The target is Arsenate reductase (Glutaredoxin), possibly a single domain of it, and the binder is an antibody Fv with a heavy and a light chain. Residues are numbered sequentially along each chain as shown.

Target: MELEAVAKALKELGHPTRLSIYKSVVKAGYQGIAVGGLQEQLDIPGSTLSHHIASLASAGLISQRREGRTLYCVAEYQCLEGVIGFLQAECCADEKCQ
Starting design: VH: EVQLEQSGAELMKPGASVKISCKATGYSITEDSIEWIKQRPGHSLEWIGEINPKYGKIYYNEKVKGKVTFTADASSNTAYMQLSSLTSEDSAVYYCARFEYEDSYWGQGTTLTVSS VL: DIELTQSPATLSVTPGDSVSLSCRASQSISDDLHWYQQKSHESPRLLIKYASDRLSGIPSRFSGSGSGTDFTLSINSVETEDFGVYFCQQMYDTPITFGGGTKLDIK

The site is mostly helical. Its centre is the target stretch Gly46 to Ser55, flanked by the loop Asp43 to Pro45 and by a basic patch containing Lys11, His15 and Arg18. In the starting design, the heavy chain covered the loop and the start of the central stretch. Heavy Tyr59 lay over target Asp43, Ile44 and Pro45, heavy Glu50 and Glu35 hydrogen-bonded to target Ser47, and heavy Tyr101 packed against target Ala54. The light chain held the other side, with light Asp31 and Asp32 paired to target Lys11 and Arg18, and light His34 and Tyr50 gathered around target His51.

Every structure here, and every verdict on whether a mutation helped or hurt, was computed, not measured.

### Design 1: light H34T

Light H34T, in CDR-L1, was predicted to bind worse than the template, which stayed as it was. Light His34 had hydrogen-bonded to target His51; light Thr34 made no lasting contact with the target. The smaller side chain probably could not replace that bond, and a new backbone hydrogen bond from light Tyr92 to target His52 did not make up for it.

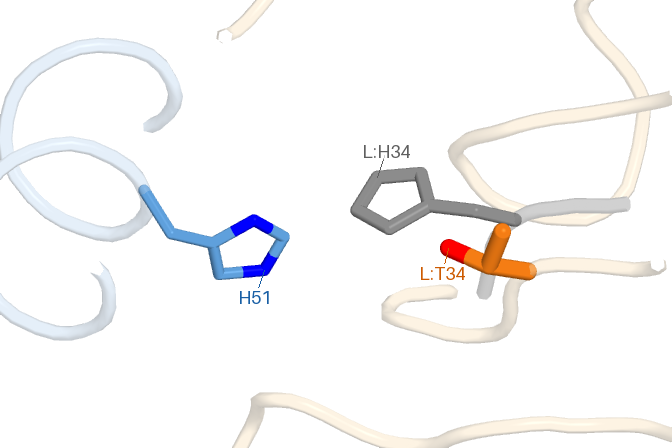
Light H34T near target His51, with the old side chain in gray, the new one in orange and the target in blue. The close-ups each come from a single predicted structure, whose polar contacts are dashed; the description keeps to bonds found in a majority of the models.

### Design 2: light Y92Q/I96E

This pair in CDR-L3 was predicted to bind much worse, so the template was kept. Light Tyr92 had packed on target His15 and hydrogen-bonded to it through its backbone, while light Ile96 only grazed target Ser47 and Thr48. The model of the double mutant was too uncertain to read contacts from. Losing an aromatic ring and burying a charge are both plausible causes, but the two mutations were not separated.

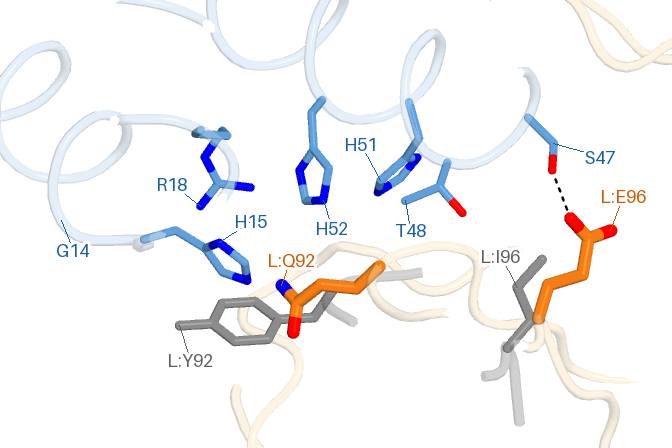
Light Y92Q and I96E, with target His15, Ser47, Thr48 and His52 among the residues drawn.

### Design 3: heavy Y59D, light D31E

Predicted binding was strongly reduced, and the template stood. Heavy Tyr59, in CDR-H2, had packed on target Asp43, Ile44 and Pro45 and hydrogen-bonded to Asp43 and to the backbone of Ile44. Light Asp31 had formed a salt bridge with target Lys11. No reliable pose emerged for the variant. An acid at heavy 59 would probably be repelled by target Asp43, though the share owed to light D31E is unknown.

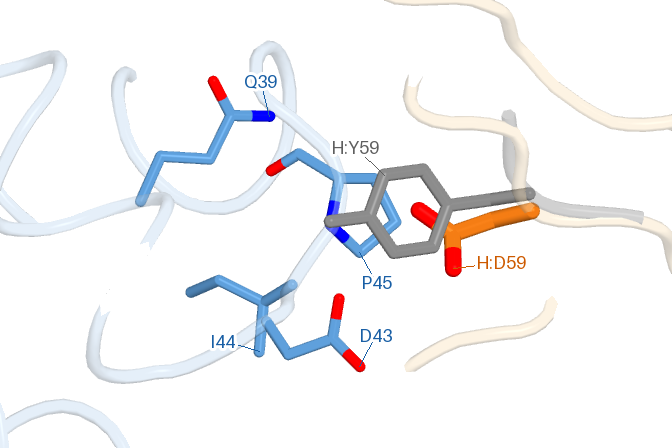
Heavy Y59D laid onto the earlier design's pose, beside target Gln39, Asp43, Ile44 and Pro45.

### Design 4: heavy Y101W, light D32E

Together these mutations were predicted to destabilize the complex severely, and the template did not change. Heavy Tyr101, in CDR-H3, had packed on target Ala54. Light Asp32 had bridged to target Arg18 while also hydrogen-bonding to and packing on target His51. The new interface could not be modelled with confidence. Light D32E keeps the charge but lengthens the side chain, which may have upset a residue serving two partners; heavy Y101W could equally be to blame.

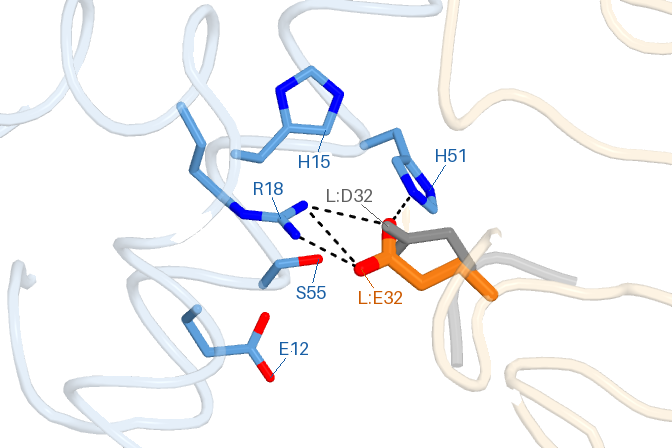
Light D32E, with target Arg18 and His51 among the residues drawn.

### Design 5: heavy Y59Q

Tested alone, heavy Y59Q was predicted to bind far worse, and the template was retained. Glutamine is polar and uncharged, so repulsion from target Asp43 cannot be the cause here. The likelier reason is the loss of the aromatic ring that had covered target Ile44 and Pro45, although the variant's own contacts were too poorly defined to confirm it.

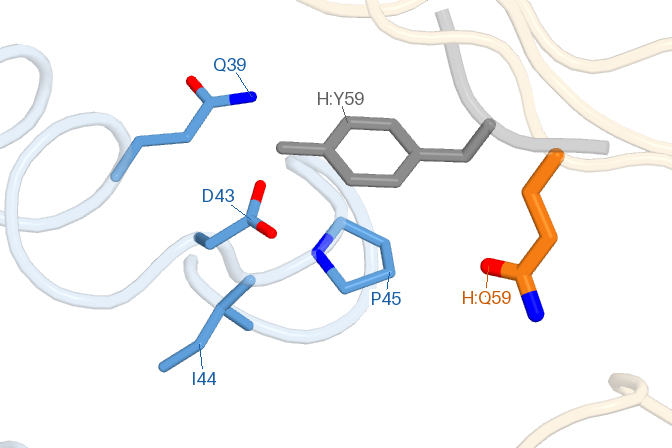
Heavy Y59Q beside target Gln39, Asp43, Ile44 and Pro45.

### Design 6: heavy E35D/Y59R

Predicted affinity decreased sharply for this heavy-chain pair, leaving the template in place. Heavy Glu35, in CDR-H1, had hydrogen-bonded to target Ser47, and heavy Tyr59 had its usual place over the 43 to 45 loop. Again the model settled on no trustworthy arrangement. Arginine could in principle pair with target Asp43, so an opposite charge was evidently not enough to rescue the pair. The part played by the shorter heavy Asp35 remains open.

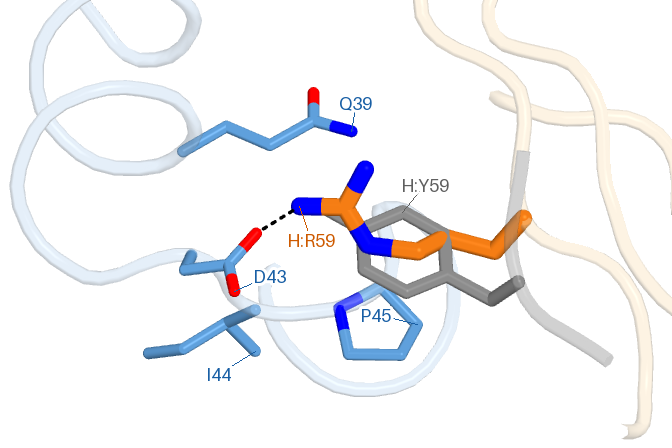
Heavy Y59R beside target Gln39, Asp43, Ile44 and Pro45.

### Design 7: heavy E35L, light Y92L

The pair was predicted to bind worse, and the template went forward unaltered. Heavy Leu35 packed on target Ser47 where glutamate had hydrogen-bonded to it. Light Leu92 still packed on target His15 and added target His52, but its backbone hydrogen bond moved from His15 to His52. Heavy Phe99 lost its packing on Ser47, and light His34 its bond to target His51. Trading polar contacts for greasy ones probably suited this polar patch poorly, despite a new hydrogen bond from light Tyr50 to target Ser55.

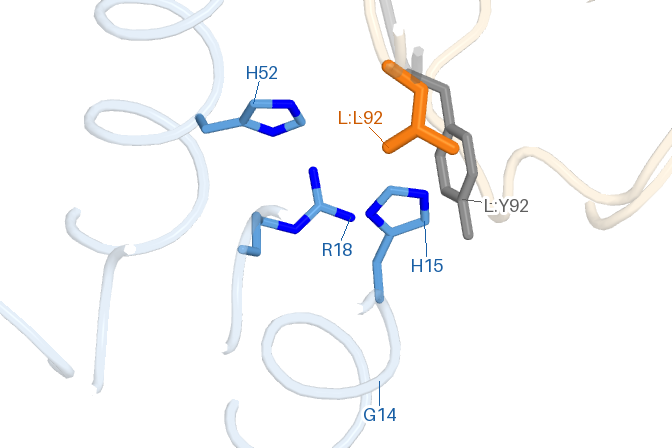
Light Y92L, with target His15 and His52 among the residues drawn.

### Design 8: heavy E100D

Heavy E100D, in CDR-H3, was predicted to bind better and became the new template. Neither the old glutamate nor the new aspartate made a steady contact with the target, so the contacts do not explain the gain. The mutation keeps the negative charge and shortens the side chain by one carbon; any benefit may lie within the antibody itself.

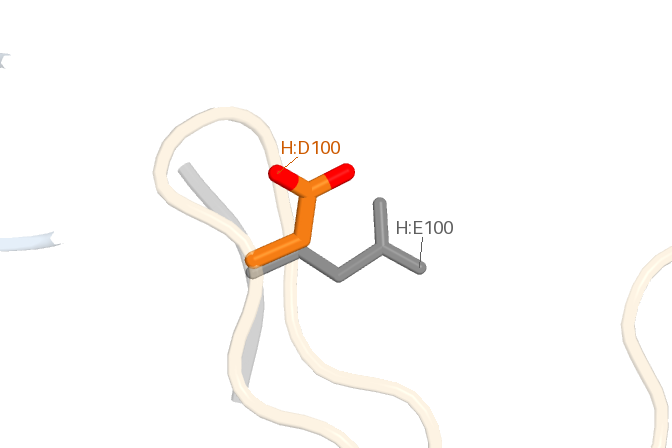
Heavy E100D, with no target residue close enough to be drawn.

### Design 9: heavy K54R, light T94S

Predicted binding was much weaker, and the template carrying heavy Asp100 was kept. Heavy Arg54 merely brushed target Thr70, where lysine had made no steady contact. Light Thr94 had hydrogen-bonded to target Thr48; light Ser94 packed on target Pro45 instead. Heavy Glu50 gained a hydrogen bond to target Gln39 and light Tyr50 gained packing on target Ala54, so these modest shifts do not account for so large a drop.

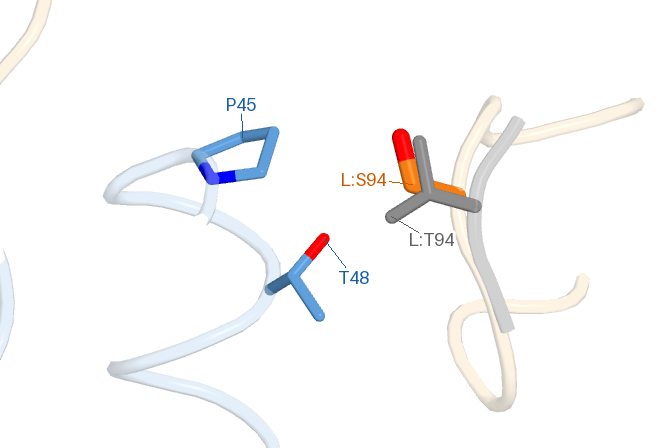
Light T94S beside target Pro45 and Thr48.

### Design 10: heavy Y101P, light S30D

This combination was predicted to stabilize the complex, and both mutations entered the template. Heavy Pro101 packed on target Ser50 as well as Ala54. Light Asp30, in CDR-L1, formed a salt bridge with target Arg18, where serine had only skimmed Lys11 and Arg18. An added acid facing a basic patch is a reasonable source of gain, but the pair was tested together. Light Thr94 lost its hydrogen bond to target Thr48.

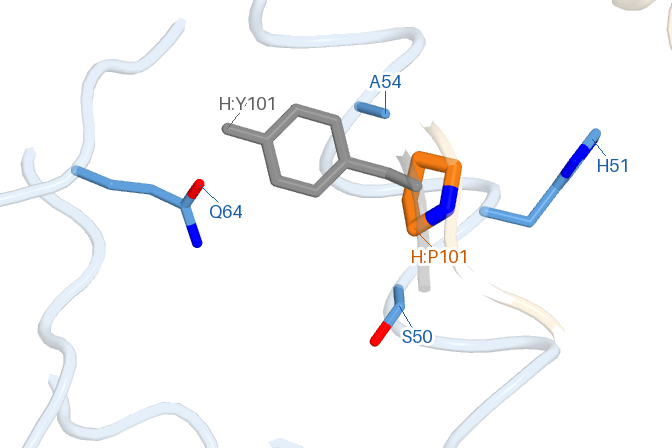
Heavy Y101P beside target Ser50, His51, Ala54 and Gln64.

### Design 11: heavy Y59F, light D30I

The double mutant was predicted to bind worse, so the template held. Heavy Phe59 kept the packing on target Asp43, Ile44 and Pro45 but lost the hydrogen bonds to Asp43 and to the backbone of Ile44. Light Ile30 packed on target Lys11 and His15 but gave up the salt bridge with Arg18. Both positions thus exchanged polar contacts for purely nonpolar ones, a likely joint cause. Heavy Asn52 also lost its hydrogen bond to target Gln39.

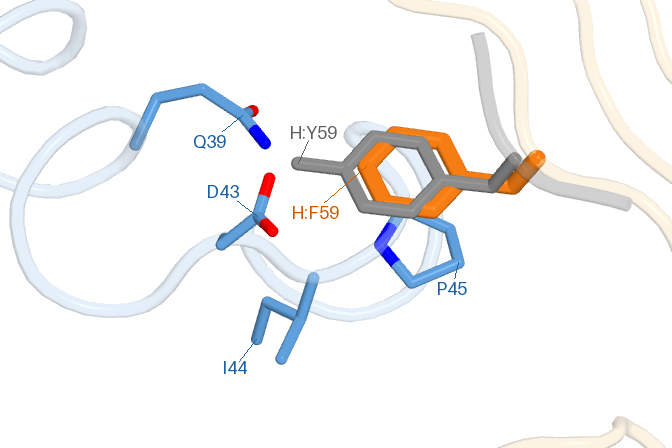
Heavy Y59F beside target Gln39, Asp43, Ile44 and Pro45.

### Design 12: heavy P101Y

Restoring tyrosine at heavy 101, with light Asp30 still present, was predicted to weaken binding greatly, and the template kept its proline. Heavy Tyr101 packed on target Ala54 but not on Ser50. This single mutation shows that proline was favored over tyrosine in this setting. The lost contact is small for so large an effect, so the bulk of the ring may also have fitted poorly.

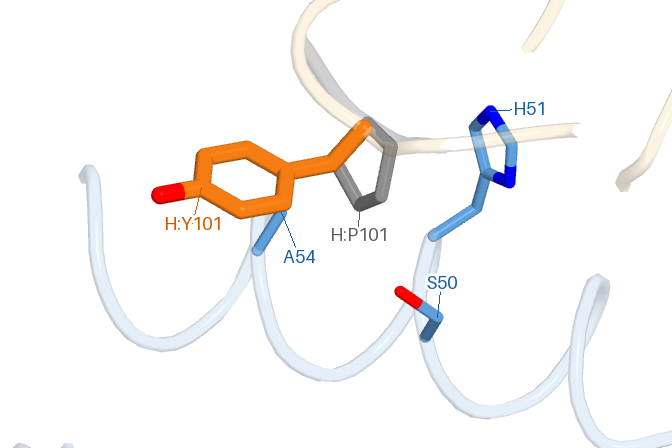
Heavy P101Y beside target Ser50, His51 and Ala54.

### Design 13: heavy P101Q, light T94W

Predicted binding was improved, and both mutations were carried forward. Heavy Gln101 hydrogen-bonded to target Ser50 and Gln64 while still packing on Ala54. Light Trp94, in CDR-L3, packed on target Ile44 and Pro45, where threonine had reached only Pro45. Added polar bonds at one position and a broader aromatic surface at the other both plausibly helped, in proportions that were not resolved.

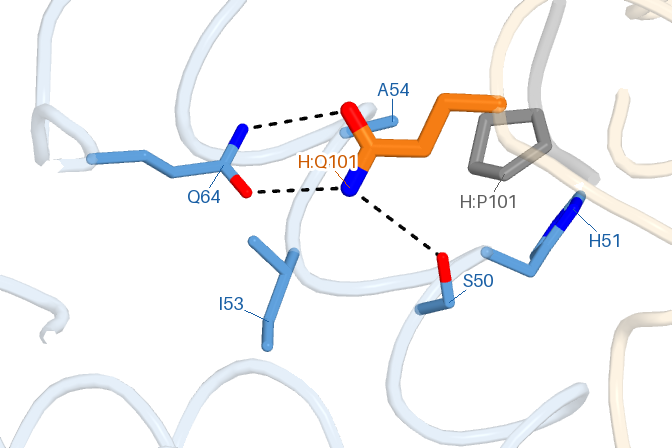
Heavy P101Q, with target Ser50, Ala54 and Gln64 among the residues drawn.

### Design 14: heavy Q101Y, light D30S

This double reversal was predicted to bind worse, and the template was unchanged. Heavy Tyr101 retained packing on target Ala54 but lost the hydrogen bonds to Ser50 and Gln64. Light Ser30 fell back to a faint touch on Lys11 and Arg18 in place of the salt bridge. The loss of polar and charged contacts fits the decline, without showing which mattered more.

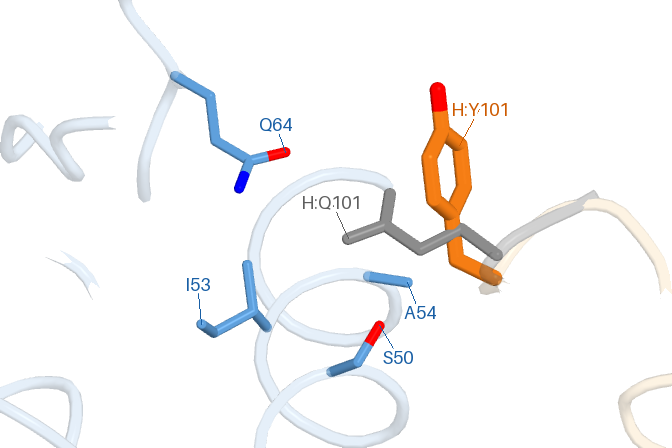
Heavy Q101Y beside target Ser50, Ile53, Ala54 and Gln64.

### Design 15: heavy Y59Q, light W94E

The pair was predicted to bind far worse, and the template persisted. Heavy Tyr59 and light Trp94 had both packed on target Ile44 and Pro45, so two aromatic side chains were removed from one nonpolar patch. That is the probable weakness, but the predicted complex was too unsure to show what replaced them.

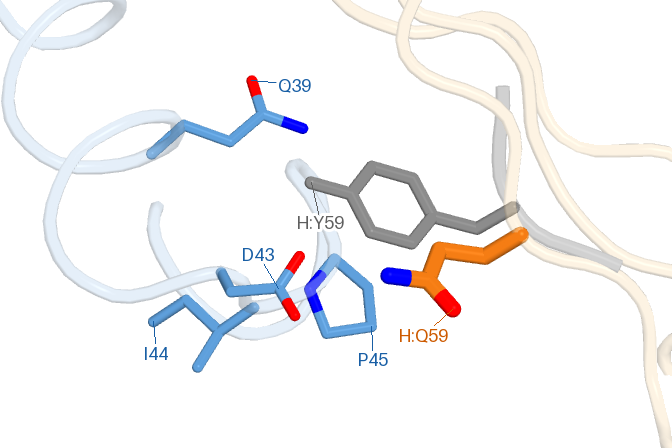
Heavy Y59Q beside target Gln39, Asp43, Ile44 and Pro45.

### Design 16: heavy E35A, light W94H

Predicted affinity fell steeply, and the template was not replaced. Heavy Ala35 lost the hydrogen bond to target Ser47, and light His94 packed on Pro45 but no longer on Ile44. Heavy Glu50, heavy Lys54 and light Met91 each lost a contact too, with target Gly46, the backbone of Arg69 and Ser47 respectively. Smaller side chains at both sites probably loosened the interface, though heavy Gln101 gained a backbone hydrogen bond to target Ser50.

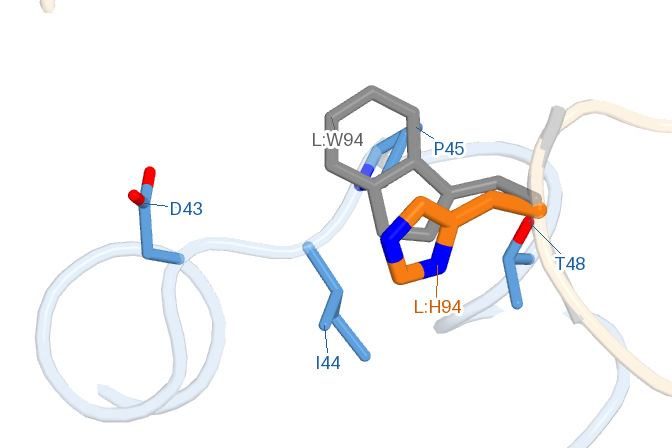
Light W94H beside target Asp43, Ile44, Pro45 and Thr48.

### Design 17: heavy S33A/Y59E

These heavy-chain mutations were predicted to bind much worse, and the template remained. Heavy Glu59 kept only packing on target Pro45 and sat near Asp43, a like charge that probably repelled it. Heavy Ala33 lost serine's slight touch on target Gly46. Hydrogen bonds from heavy Asn52 to target Gln39 and from heavy Gln101 to Gln64 also disappeared, as did heavy Phe99's packing on Ser47.

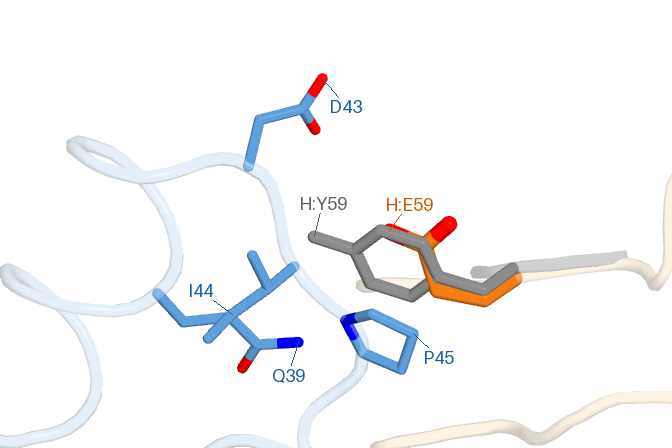
Heavy Y59E beside target Gln39, Asp43, Ile44 and Pro45.

### The best design and what the site wants

The best design was the thirteenth, predicted to bind far better than the start. It combines heavy E100D/Y101Q with light S30D/T94W.

Final design: VH: EVQLEQSGAELMKPGASVKISCKATGYSITEDSIEWIKQRPGHSLEWIGEINPKYGKIYYNEKVKGKVTFTADASSNTAYMQLSSLTSEDSAVYYCARFDQEDSYWGQGTTLTVSS VL: DIELTQSPATLSVTPGDSVSLSCRASQSIDDDLHWYQQKSHESPRLLIKYASDRLSGIPSRFSGSGSGTDFTLSINSVETEDFGVYFCQQMYDWPITFGGGTKLDIK

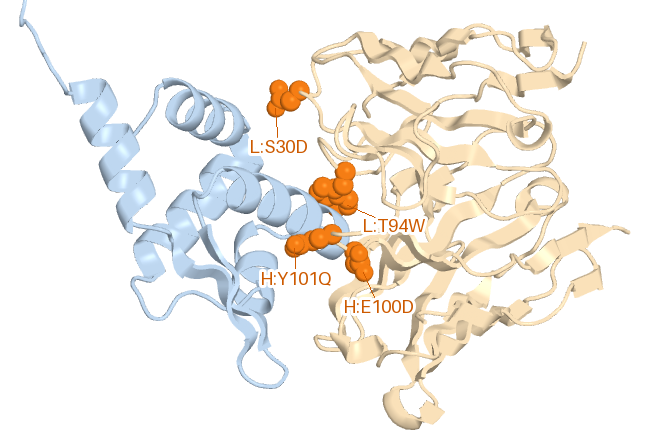
The whole final complex, with the target in pale blue, the binder in pale orange and the side chains that differ from the start as orange spheres.

The predictions favor an aromatic side chain with a polar group at heavy 59, over target Asp43, Ile44 and Pro45. Tyrosine was never bettered there: glutamine failed alone, and aspartate, glutamate, arginine and phenylalanine all failed in company. Acids are the least advisable, given target Asp43.

Light 94 faces the same nonpolar patch and seems to want a broad aromatic. Tryptophan arrived in a better design, while serine, glutamate and histidine appeared in much worse ones, always alongside another mutation.

At heavy 101, near target Ser50, Ala54 and Gln64, a compact or polar side chain is favored. Proline clearly beat tyrosine, and glutamine came in with a further gain; tryptophan did poorly, but only in a pair.

Toward target Lys11 and Arg18, the light chain should present acids. Aspartate at light 30 looks useful, and both isoleucine and a return to serine there accompanied losses. Light Asp31 and Asp32 are best left alone, since lengthening either to glutamate coincided with a large drop.

Around target Ser47 and His51, polar groups are favored: light His34 by a direct test, and heavy Glu35 more tentatively, because aspartate, leucine and alanine were each tried with a partner. Light Tyr92, against target His15, is also worth keeping, with the same reservation. Heavy Asp100 helped on its own for reasons the contacts do not reveal, so it is better kept than generalized.